# Fitting an antibody to ribosomal protein uL3c

The surface this antibody Fv covers is mostly loop, with some helix and a little strand, and offers exposed backbone among basic and acidic side chains. It belongs to large ribosomal subunit protein uL3c (RPL3) from Bigelowiella natans.

Target sequence: AAAARASSSALVALPGGRMIEVPHMTKDYRDVKVCSRQRKWEIREHMRDPIKMGLMGTKAGMTTYYDDEGIAHPVTVIALEAGNVVTQVKTKETDGYDAVQLAYKETRDRTIPWPERQHLRKHGNVKAMKHLKEFKIADVSEFTPGQQLKAEELFEVGDLVDVSGTSSGKGFQGSIRRWGMKRGPMSHGSKSHRQHGSIGCSATPSRVYKGLKMAGRMGNERKTVKKLPVMMVNDEEKYIVVRGSVPGKKGTIVELRPTKIVGKHC

Starting design: VH: QVQLVQSGAEVKKPGASVKVSCKASGYTFTDYYMHWVRQAPGQGLEWMGYINPSGGYTRYNEKFKGKATMTSDTSASTAYMELSSLRSDDTAVYYCARGDLYEGYFDYWGQGTTVTVSS VL: DIVMTQSPSTLSASVGDRVTITCKASQSIDSYVAWYQQKPGKAPKLLISDASSLQSGVPSRFSGSGSGTEFTLTISSLQPDDFATYFCQQYDETPYTFGQGTKLEIK

Computed backbone of the complex, before any changes:
Amino acid sequence: AAAARASSSALVALPGGRMIEVPHMTKDYRDVKVCSRQRKWEIREHMRDPIKMGLMGTKAGMTTYYDDEGIAHPVTVIALEAGNVVTQVKTKETDGYDAVQLAYKETRDRTIPWPERQHLRKHGNVKAMKHLKEFKIADVSEFTPGQQLKAEELFEVGDLVDVSGTSSGKGFQGSIRRWGMKRGPMSHGSKSHRQHGSIGCSATPSRVYKGLKMAGRMGNERKTVKKLPVMMVNDEEKYIVVRGSVPGKKGTIVELRPTKIVGKHC
Amino acid sequence: QVQLVQSGAEVKKPGASVKVSCKASGYTFTDYYMHWVRQAPGQGLEWMGYINPSGGYTRYNEKFKGKATMTSDTSASTAYMELSSLRSDDTAVYYCARGDLYEGYFDYWGQGTTVTVSS
Amino acid sequence: DIVMTQSPSTLSASVGDRVTITCKASQSIDSYVAWYQQKPGKAPKLLISDASSLQSGVPSRFSGSGSGTEFTLTISSLQPDDFATYFCQQYDETPYTFGQGTKLEIK
Repeated sequence: AAAARASSSALVALPGGRMIEVPHMTKDYRDVKVCSRQRKWEIREHMRDPIKMGLMGTKAGMTTYYDDEGIAHPVTVIALEAGNVVTQVKTKETDGYDAVQLAYKETRDRTIPWPERQHLRKHGNVKAMKHLKEFKIADVSEFTPGQQLKAEELFEVGDLVDVSGTSSGKGFQGSIRRWGMKRGPMSHGSKSHRQHGSIGCSATPSRVYKGLKMAGRMGNERKTVKKLPVMMVNDEEKYIVVRGSVPGKKGTIVELRPTKIVGKHC
Repeated sequence: QVQLVQSGAEVKKPGASVKVSCKASGYTFTDYYMHWVRQAPGQGLEWMGYINPSGGYTRYNEKFKGKATMTSDTSASTAYMELSSLRSDDTAVYYCARGDLYEGYFDYWGQGTTVTVSS
Repeated sequence: DIVMTQSPSTLSASVGDRVTITCKASQSIDSYVAWYQQKPGKAPKLLISDASSLQSGVPSRFSGSGSGTEFTLTISSLQPDDFATYFCQQYDETPYTFGQGTKLEIK
């Protein structure tokens, strides 16, 4: 019964004899999905919604959450460690754009440099924090330096959030996949420092830079998983639960932002 | 000239709540963190947590999480600590103490508020 | 949690004596140590911060030393007003913790 969805692709020979797989085109293209005028309008209206404030958290792990109807959901628990304190509030009048800087995860004073400590003192008299992140939002008027943000005031169960974090590293394989997409790419990159030696030196498209075989790891990049429903918010016990998975391994610092983009097509 | 004046002694029954106040004078209230320290009868000192009056950020000793709630009123230059679900082992003297900026030591202390929990 | 262990628990001494109270931390805390004096029925009074910095208004007979894991409070010549309980406190990381106290009694 599952075989009914078998691909109808065809093989095509290129000059030189290479074969590639091309999806079989049907003579009847009435099923081509066309984004309706109303749907395009709805997406544009949502894109105009004001950008709202988010939070930082720490991936605590995954588990099963049972909703009020008893249905099981795979979920990720995001801990709210000490922090989520507003520091610098930027406005168009003072800085040319509206943003709120958030400090997260308290640390010992000695672990951050004196200039950063003075920055925190100046902006809300905030204790030393491991992470500072700026959130560009539409309206900063409700935020005051030193203010602690509460997740229950920012998010409700059922809200969609985008969760950003650093993906887990893949070591050498990660480097190969990354550089395979850009085969020799960085050799023409910047200042074209031909540190890059040998791999396929002659046949690659342009690119490169220093340390190709030592550079960049697959998976040590910022990634955003979009449109995750908030399943539970608890400021008392300091966690948020979202449906699905988030970037990184247990312990990864993540940023939760209200979802801006809801449409898939058009 | 810096002075921290706490509310008076309280006697409560198990299960009740108490809110201790600490009024500051002689300095700019929002420039310093306010800490709370308890001392059970005949015992040493235990740090309970702090509040940053500028914005209300709090940090609690895990031992007292859920037991204590710290707040402040900047217009009255007053810090508050509420203890909930009181038990007999919550009987102690509770001090407010001003902390130096970025430092966790306490240069000025309130006179202490005795909270007694008995049936 | 960083444990602060004071010794001795009780110390008997006479006016004019030199006394030393020791505080040991369960891990290195650099110089983030404060010392307090507490008299019965009164709030603690800060004597020393940063292991050795004497607070304004505290008599010069009080001194502190140490770094890392061992710290001392020294009173060079005891006065009648010095009979009290003394506490060390670490403030390197939360939760901030105190030693159990040293009661200094008149001999």

H: and L: mark the binder's heavy and light chains, and residues without a prefix are the target's. Numbering is sequential along each chain. Each variant is built on, and compared with, the baseline, meaning the best design so far. All structures and outcomes are computed predictions, and real binding may differ.

## 1. H:R59K/H:G99S/L:T94S

How do these three modest changes fare?

Prediction: The variant scores far below the starting design. H:Arg59 originally packs against Ala82 and forms a salt bridge with Glu106, while the other two positions have little or no contact. The variant cannot be placed reliably, leaving the cause open.

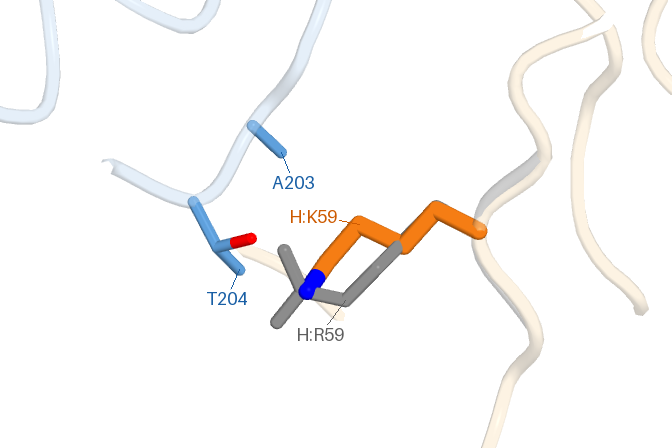
H:R59K overlaid on the variant's pose near Ala203 and Thr204, with the old side chain gray, the new one orange and target residues blue. These views use one predicted model apiece and draw its polar contacts as dashes; a bond that most other predictions lack is treated as absent in the text.

## 2. H:S54T/H:R59K/L:T94S

What if H:S54T takes the place of H:G99S?

Prediction: The set is harmless but brings no gain, so the baseline stays. H:Thr54 rests against Gly124, and H:Lys59 keeps arginine's contacts. Since the two shared changes are tolerated here, suspicion for variant 1 falls on H:G99S, perhaps because CDR-H3 needs glycine's small size or flexibility.

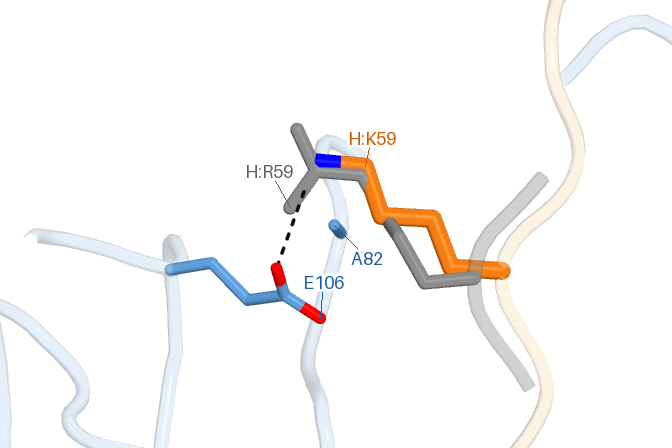
H:R59K with Ala82 and Glu106.

## 3. H:R59K/H:L101Y/L:T94S

What does the same pair do alongside a tyrosine in CDR-H3?

Prediction: This variant scores level with the baseline and is set aside. Like leucine, H:Tyr101 packs against Arg121 and Asn125. Its hydroxyl allows hydrogen bonds to the backbone of Arg117 and Val126, but neighboring H:Tyr102 loses contact with Asp109, possibly offsetting the gain.

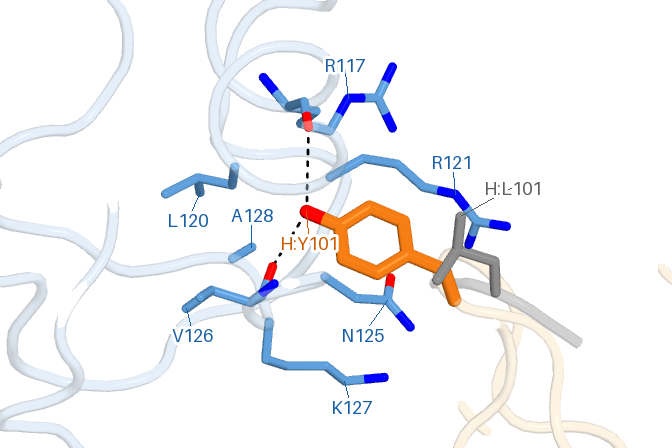
H:L101Y with Arg117, Arg121, Asn125, Val126 and Lys127.

## 4. H:R59K/L:Q55E/L:T94S

And if an acid in CDR-L2 accompanies the pair?

Prediction: The combination is helpful and becomes the baseline. H:Lys59 keeps the salt bridge to Glu106, while neither L:Glu55 nor L:Ser94 makes lasting contact with the target. The contacts do not explain the gain.

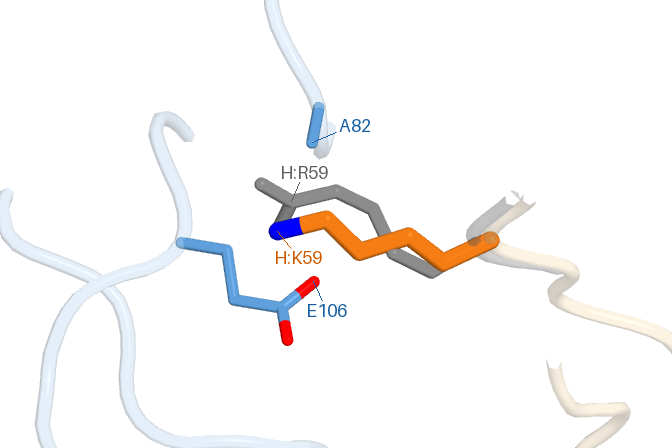
H:R59K beside Ala82 and Glu106.

## 5. H:D100W

What happens when an aspartate in CDR-H3 becomes tryptophan?

Prediction: The change is very harmful. In the baseline, H:Asp100 forms a salt bridge with Arg121. Tryptophan removes the charge and adds bulk, and either could explain why no convincing complex emerges.

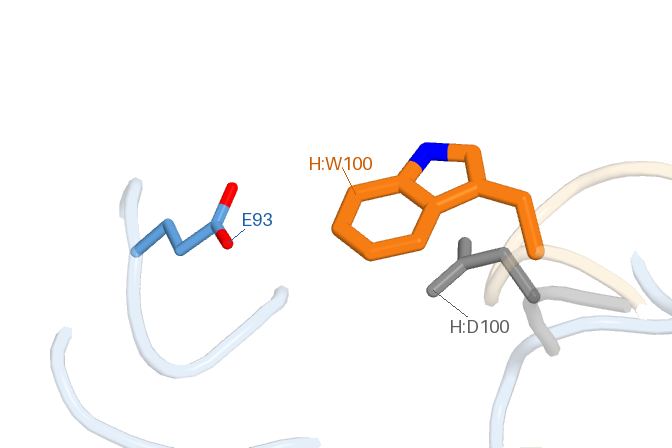
H:D100W overlaid on the variant's pose near the target's Glu93.

## 6. H:D100E/H:L101I

How about a longer acid next to an isomer of leucine?

Prediction: The pair scores far below the baseline. The original residues hold Arg121 and the stretch from Asn125 to Lys127. Although charge and hydrophobicity are preserved, the variant has no dependable placement, so neither change can be singled out.

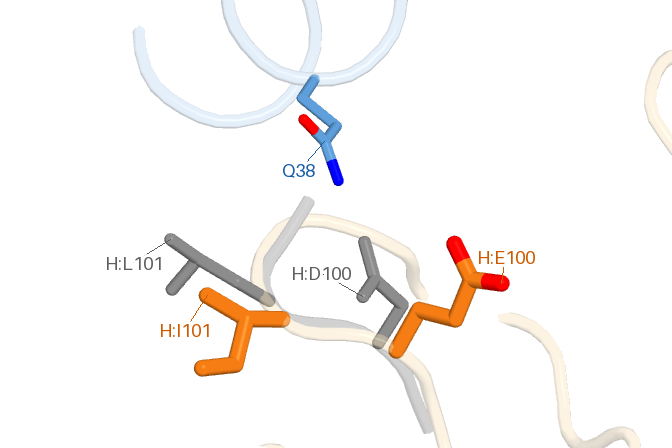
H:D100E/H:L101I overlaid on the variant's pose near Gln38.

## 7. L:E55Q/L:S94R

What follows from restoring glutamine and putting arginine in CDR-L3?

Prediction: This is probably harmful, and the baseline stays. Where serine had no lasting contact, L:Arg94 forms a salt bridge with Glu106 and a hydrogen bond to the Thr107 backbone. It also approaches Lys127, and repulsion between the positive charges may outweigh those gains.

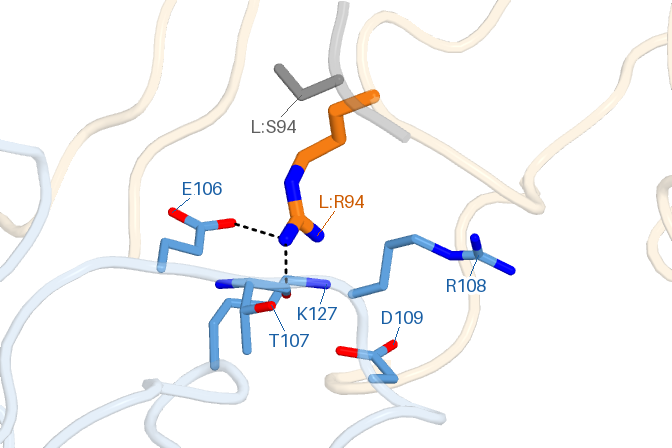
L:S94R with Glu106, Thr107 and Lys127.

## 8. H:S54T/H:D100E

What comes of adding one carbon to each of two side chains?

Prediction: The variant scores above the baseline and replaces it. H:Thr54 packs against Gly124, which serine only brushes, and H:Glu100 retains the Arg121 salt bridge. H:Tyr102 also gains contacts with Lys127 and the Val126 backbone. A closer fit around this target loop may be the reason, though the two changes share the credit.

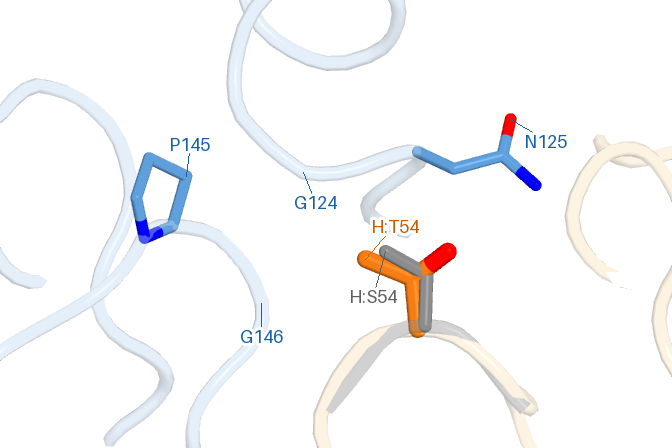
H:S54T with Gly124, Asn125, Pro145 and Gly146.

## 9. H:N52Y/H:T58W

How does CDR-H2 respond to two more aromatic residues?

Prediction: Together they are very harmful. H:Asn52 normally hydrogen-bonds to the backbone of Gly124 and Asn125, and the backbone of H:Thr58 bonds to Gln148. No reliable arrangement is found, perhaps because large rings cannot fit where the chains approach so closely.

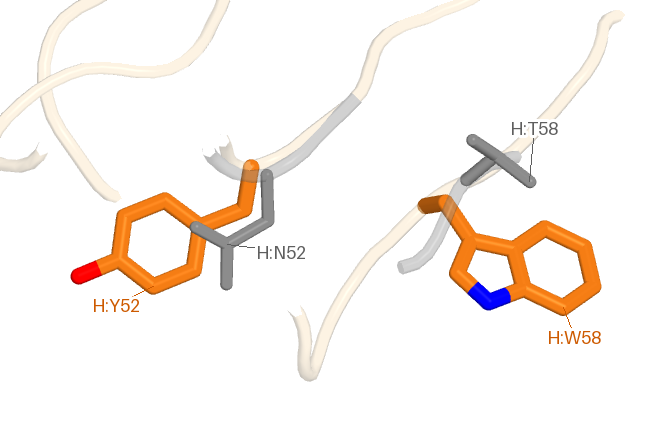
H:N52Y/H:T58W overlaid on the variant's pose.

## 10. H:L101I/L:E55Q

How does isoleucine fare when paired with the glutamine reversion?

Prediction: The pair is harmless, scoring about level, and is not kept. H:Ile101 holds Asn125 through Lys127 but loses Arg121. Because it sits beside H:Glu100 here, the result of variant 6 cannot reflect a simple incompatibility between those two residues.

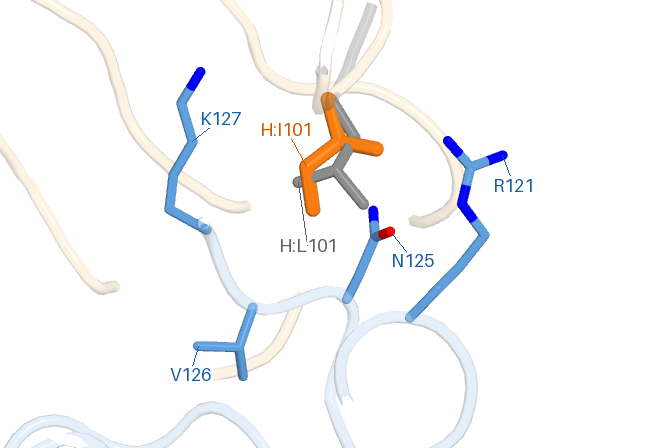
H:L101I with Arg121, Asn125, Val126 and Lys127.

## 11. H:Y102W/L:E55Q

What if the same reversion comes with a larger ring in CDR-H3?

Prediction: The result is essentially unchanged, and the baseline stands. H:Trp102 still lies against Asp109, Arg117, Arg121 and Ala128, but lacks tyrosine's hydrogen bonds to the Arg117 and Val126 backbone. New contacts from H:Tyr57 to Gly83 and Glu106 may compensate.

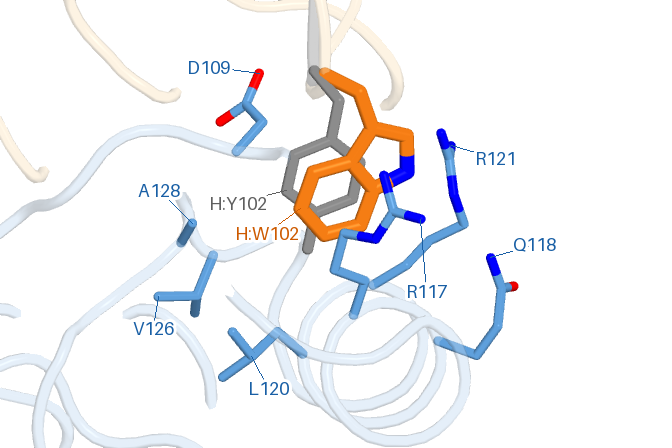
H:Y102W with Asp109, Arg117, Arg121 and Ala128.

## 12. H:Y50K/L:D92E

What do a new lysine and a lengthened acid do?

Prediction: They score far below the baseline, with no settled binding position. H:Tyr50 ordinarily bonds to Glu106 and packs against Lys127, while L:Asp92 forms salt bridges with Arg108 and Arg110. Lysine might repel Lys127, or glutamate might misplace its charge, and this variant cannot distinguish the two.

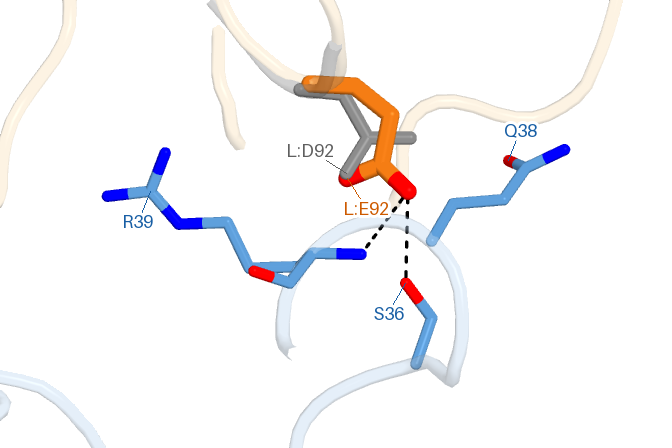
L:D92E overlaid on the variant's pose near Ser36, Gln38 and Arg39.

## 13. H:T54S/H:L101I/L:E55Q

What if variant 10 also returns to serine in CDR-H2?

Prediction: This set is harmful. H:Ile101 makes the same contacts as in variant 10, and L:Gln55 still has none, but H:Ser54 only grazes Gly124. As H:T54S is the sole difference between the variants, threonine's methyl group appears useful here.

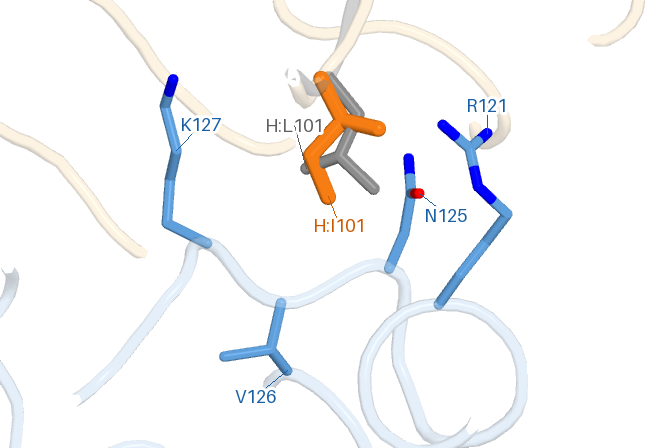
H:L101I beside Arg121, Asn125, Val126 and Lys127.

## 14. H:T58E/L:E55Q/L:S94T

How does an acid in CDR-H2 combine with the original light chain?

Prediction: The variant scores slightly above the baseline and is carried forward. H:Glu58 loses the backbone hydrogen bond to Gln148, and L:Thr94 merely brushes Glu106. These contacts offer no clear reason for the small gain.

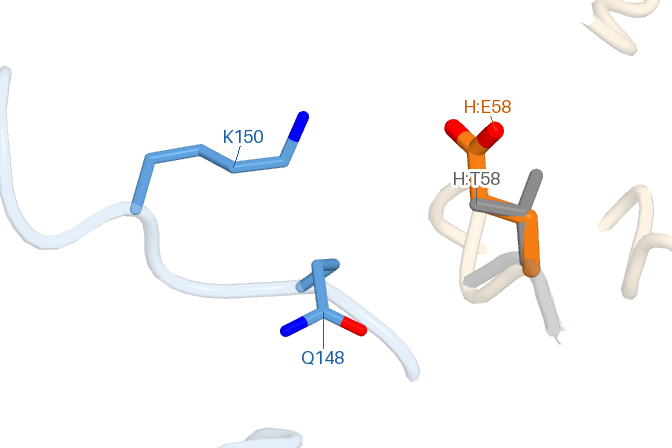
H:T58E with Gln148 and Lys150.

## 15. H:E103S/L:T94S

What is the effect of a serine in each CDR3?

Prediction: The pair is harmless, with no advantage, and is not adopted. H:Ser103 skims Asp109 just as glutamate does, and L:Ser94 gives up a marginal contact with Glu106. Both positions seem peripheral.

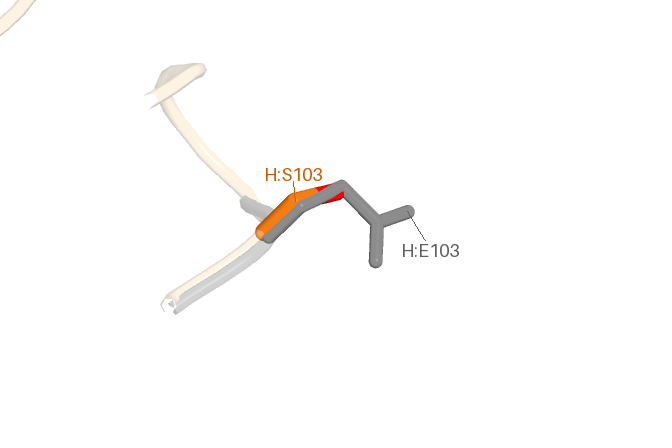
A close view of H:E103S.

## 16. H:G56L/H:Y57L/H:Y102E/H:E103K/L:D30E

What happens when three loops change at once?

Prediction: The combination is very harmful and yields no trustworthy complex. It removes H:Tyr57, which covers Val85 and Met129 and bonds to Glu106, and H:Tyr102, which lies against Arg117 and Arg121. It also lengthens L:Asp30, a partner of Arg110. Losing both rings is a plausible cause, though no change is isolated.

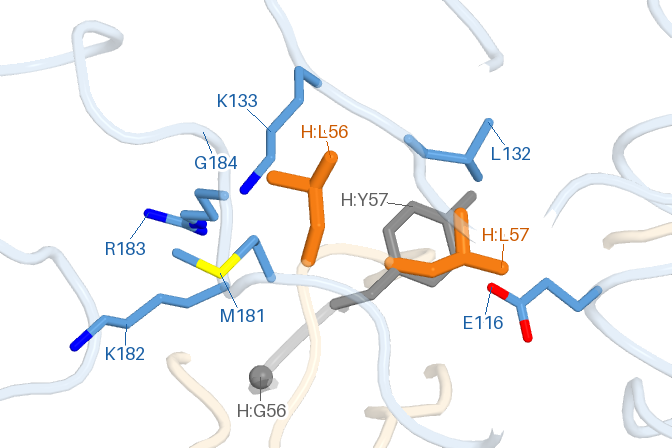
H:G56L/H:Y57L overlaid on the variant's pose near Glu116, Leu132, Lys133 and Met181 through Gly184.

## 17. H:Y102W/H:E103S/L:T94S

How does tryptophan fare alongside the two serines?

Prediction: This variant scores below the baseline. H:Trp102 keeps much of the packing but loses Lys127, Ala128 and the bonds to the target backbone. The serines alone are neutral, which implicates tryptophan, although variant 11 suggests that its cost depends on context.

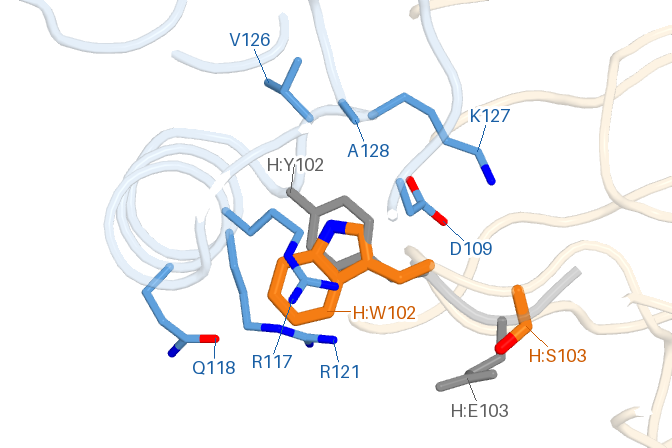
H:Y102W/H:E103S with Asp109, Arg117, Gln118, Arg121 and Lys127.

## 18. H:D31E/H:K65R/H:E103S/L:S28D/L:T94S

What if the two serines come with three charged replacements?

Prediction: The set is slightly helpful and is kept. L:Asp28 gains a hydrogen bond from its backbone to Arg110, H:Glu31 preserves its backbone bond to Asn125, and the framework residue H:Arg65 just reaches Glu236 and Glu237. Extra negative charge near Arg110 may contribute, but its effect is not isolated.

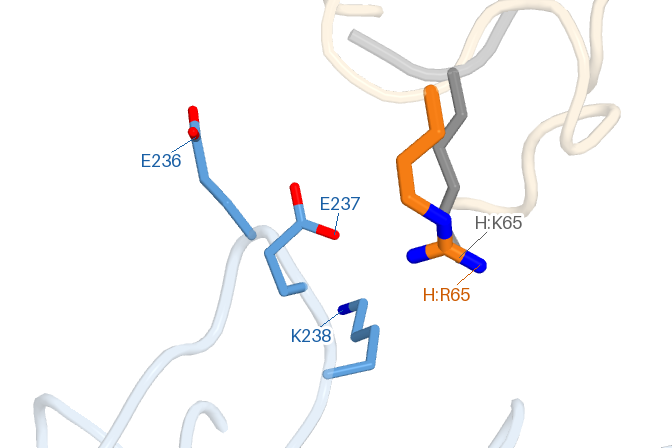
H:K65R with Glu236, Glu237 and Lys238.

## What the target asks of a binder

Variant 18 is the best overall, scoring far above the start with a confidently predicted interface.

Final design: VH: QVQLVQSGAEVKKPGASVKVSCKASGYTFTEYYMHWVRQAPGQGLEWMGYINPTGGYEKYNEKFRGKATMTSDTSASTAYMELSSLRSDDTAVYYCARGELYSGYFDYWGQGTTVTVSS VL: DIVMTQSPSTLSASVGDRVTITCKASQDIDSYVAWYQQKPGKAPKLLISDASSLQSGVPSRFSGSGSGTEFTLTISSLQPDDFATYFCQQYDESPYTFGQGTKLEIK

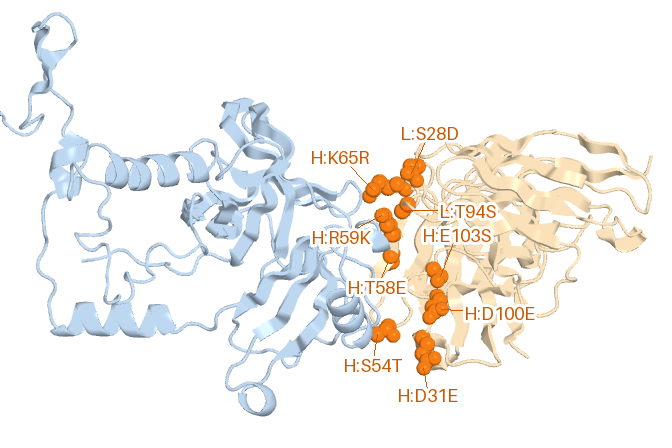
The whole final complex, with the target pale blue, the binder pale orange and side chains that differ from the start as orange spheres.

The predictions favor a close fit around Gly124 through Lys127. H:Tyr33 and compact H:Asn52 bond to this loop's backbone, H:Thr54 and hydrophobic H:Leu101 pack against it, and L:Tyr96 bonds to Lys127. Tyrosine suits H:50, H:57 and H:102, probably because it supplies both a flat packing surface and a hydrogen bond.

They also favor matched charges: acids at L:30 and L:92 for the patch formed by Arg108 and Arg110, an acid at H:100 for Arg121, and lysine or arginine at H:59 for Glu106.

They argue against tryptophan at H:100 and, in some settings, at H:102. Less directly, since these changes come in groups, they discourage replacing H:Gly99, crowding H:52 and H:58 with large rings, stripping away the interface tyrosines, and placing positive charge beside Lys127.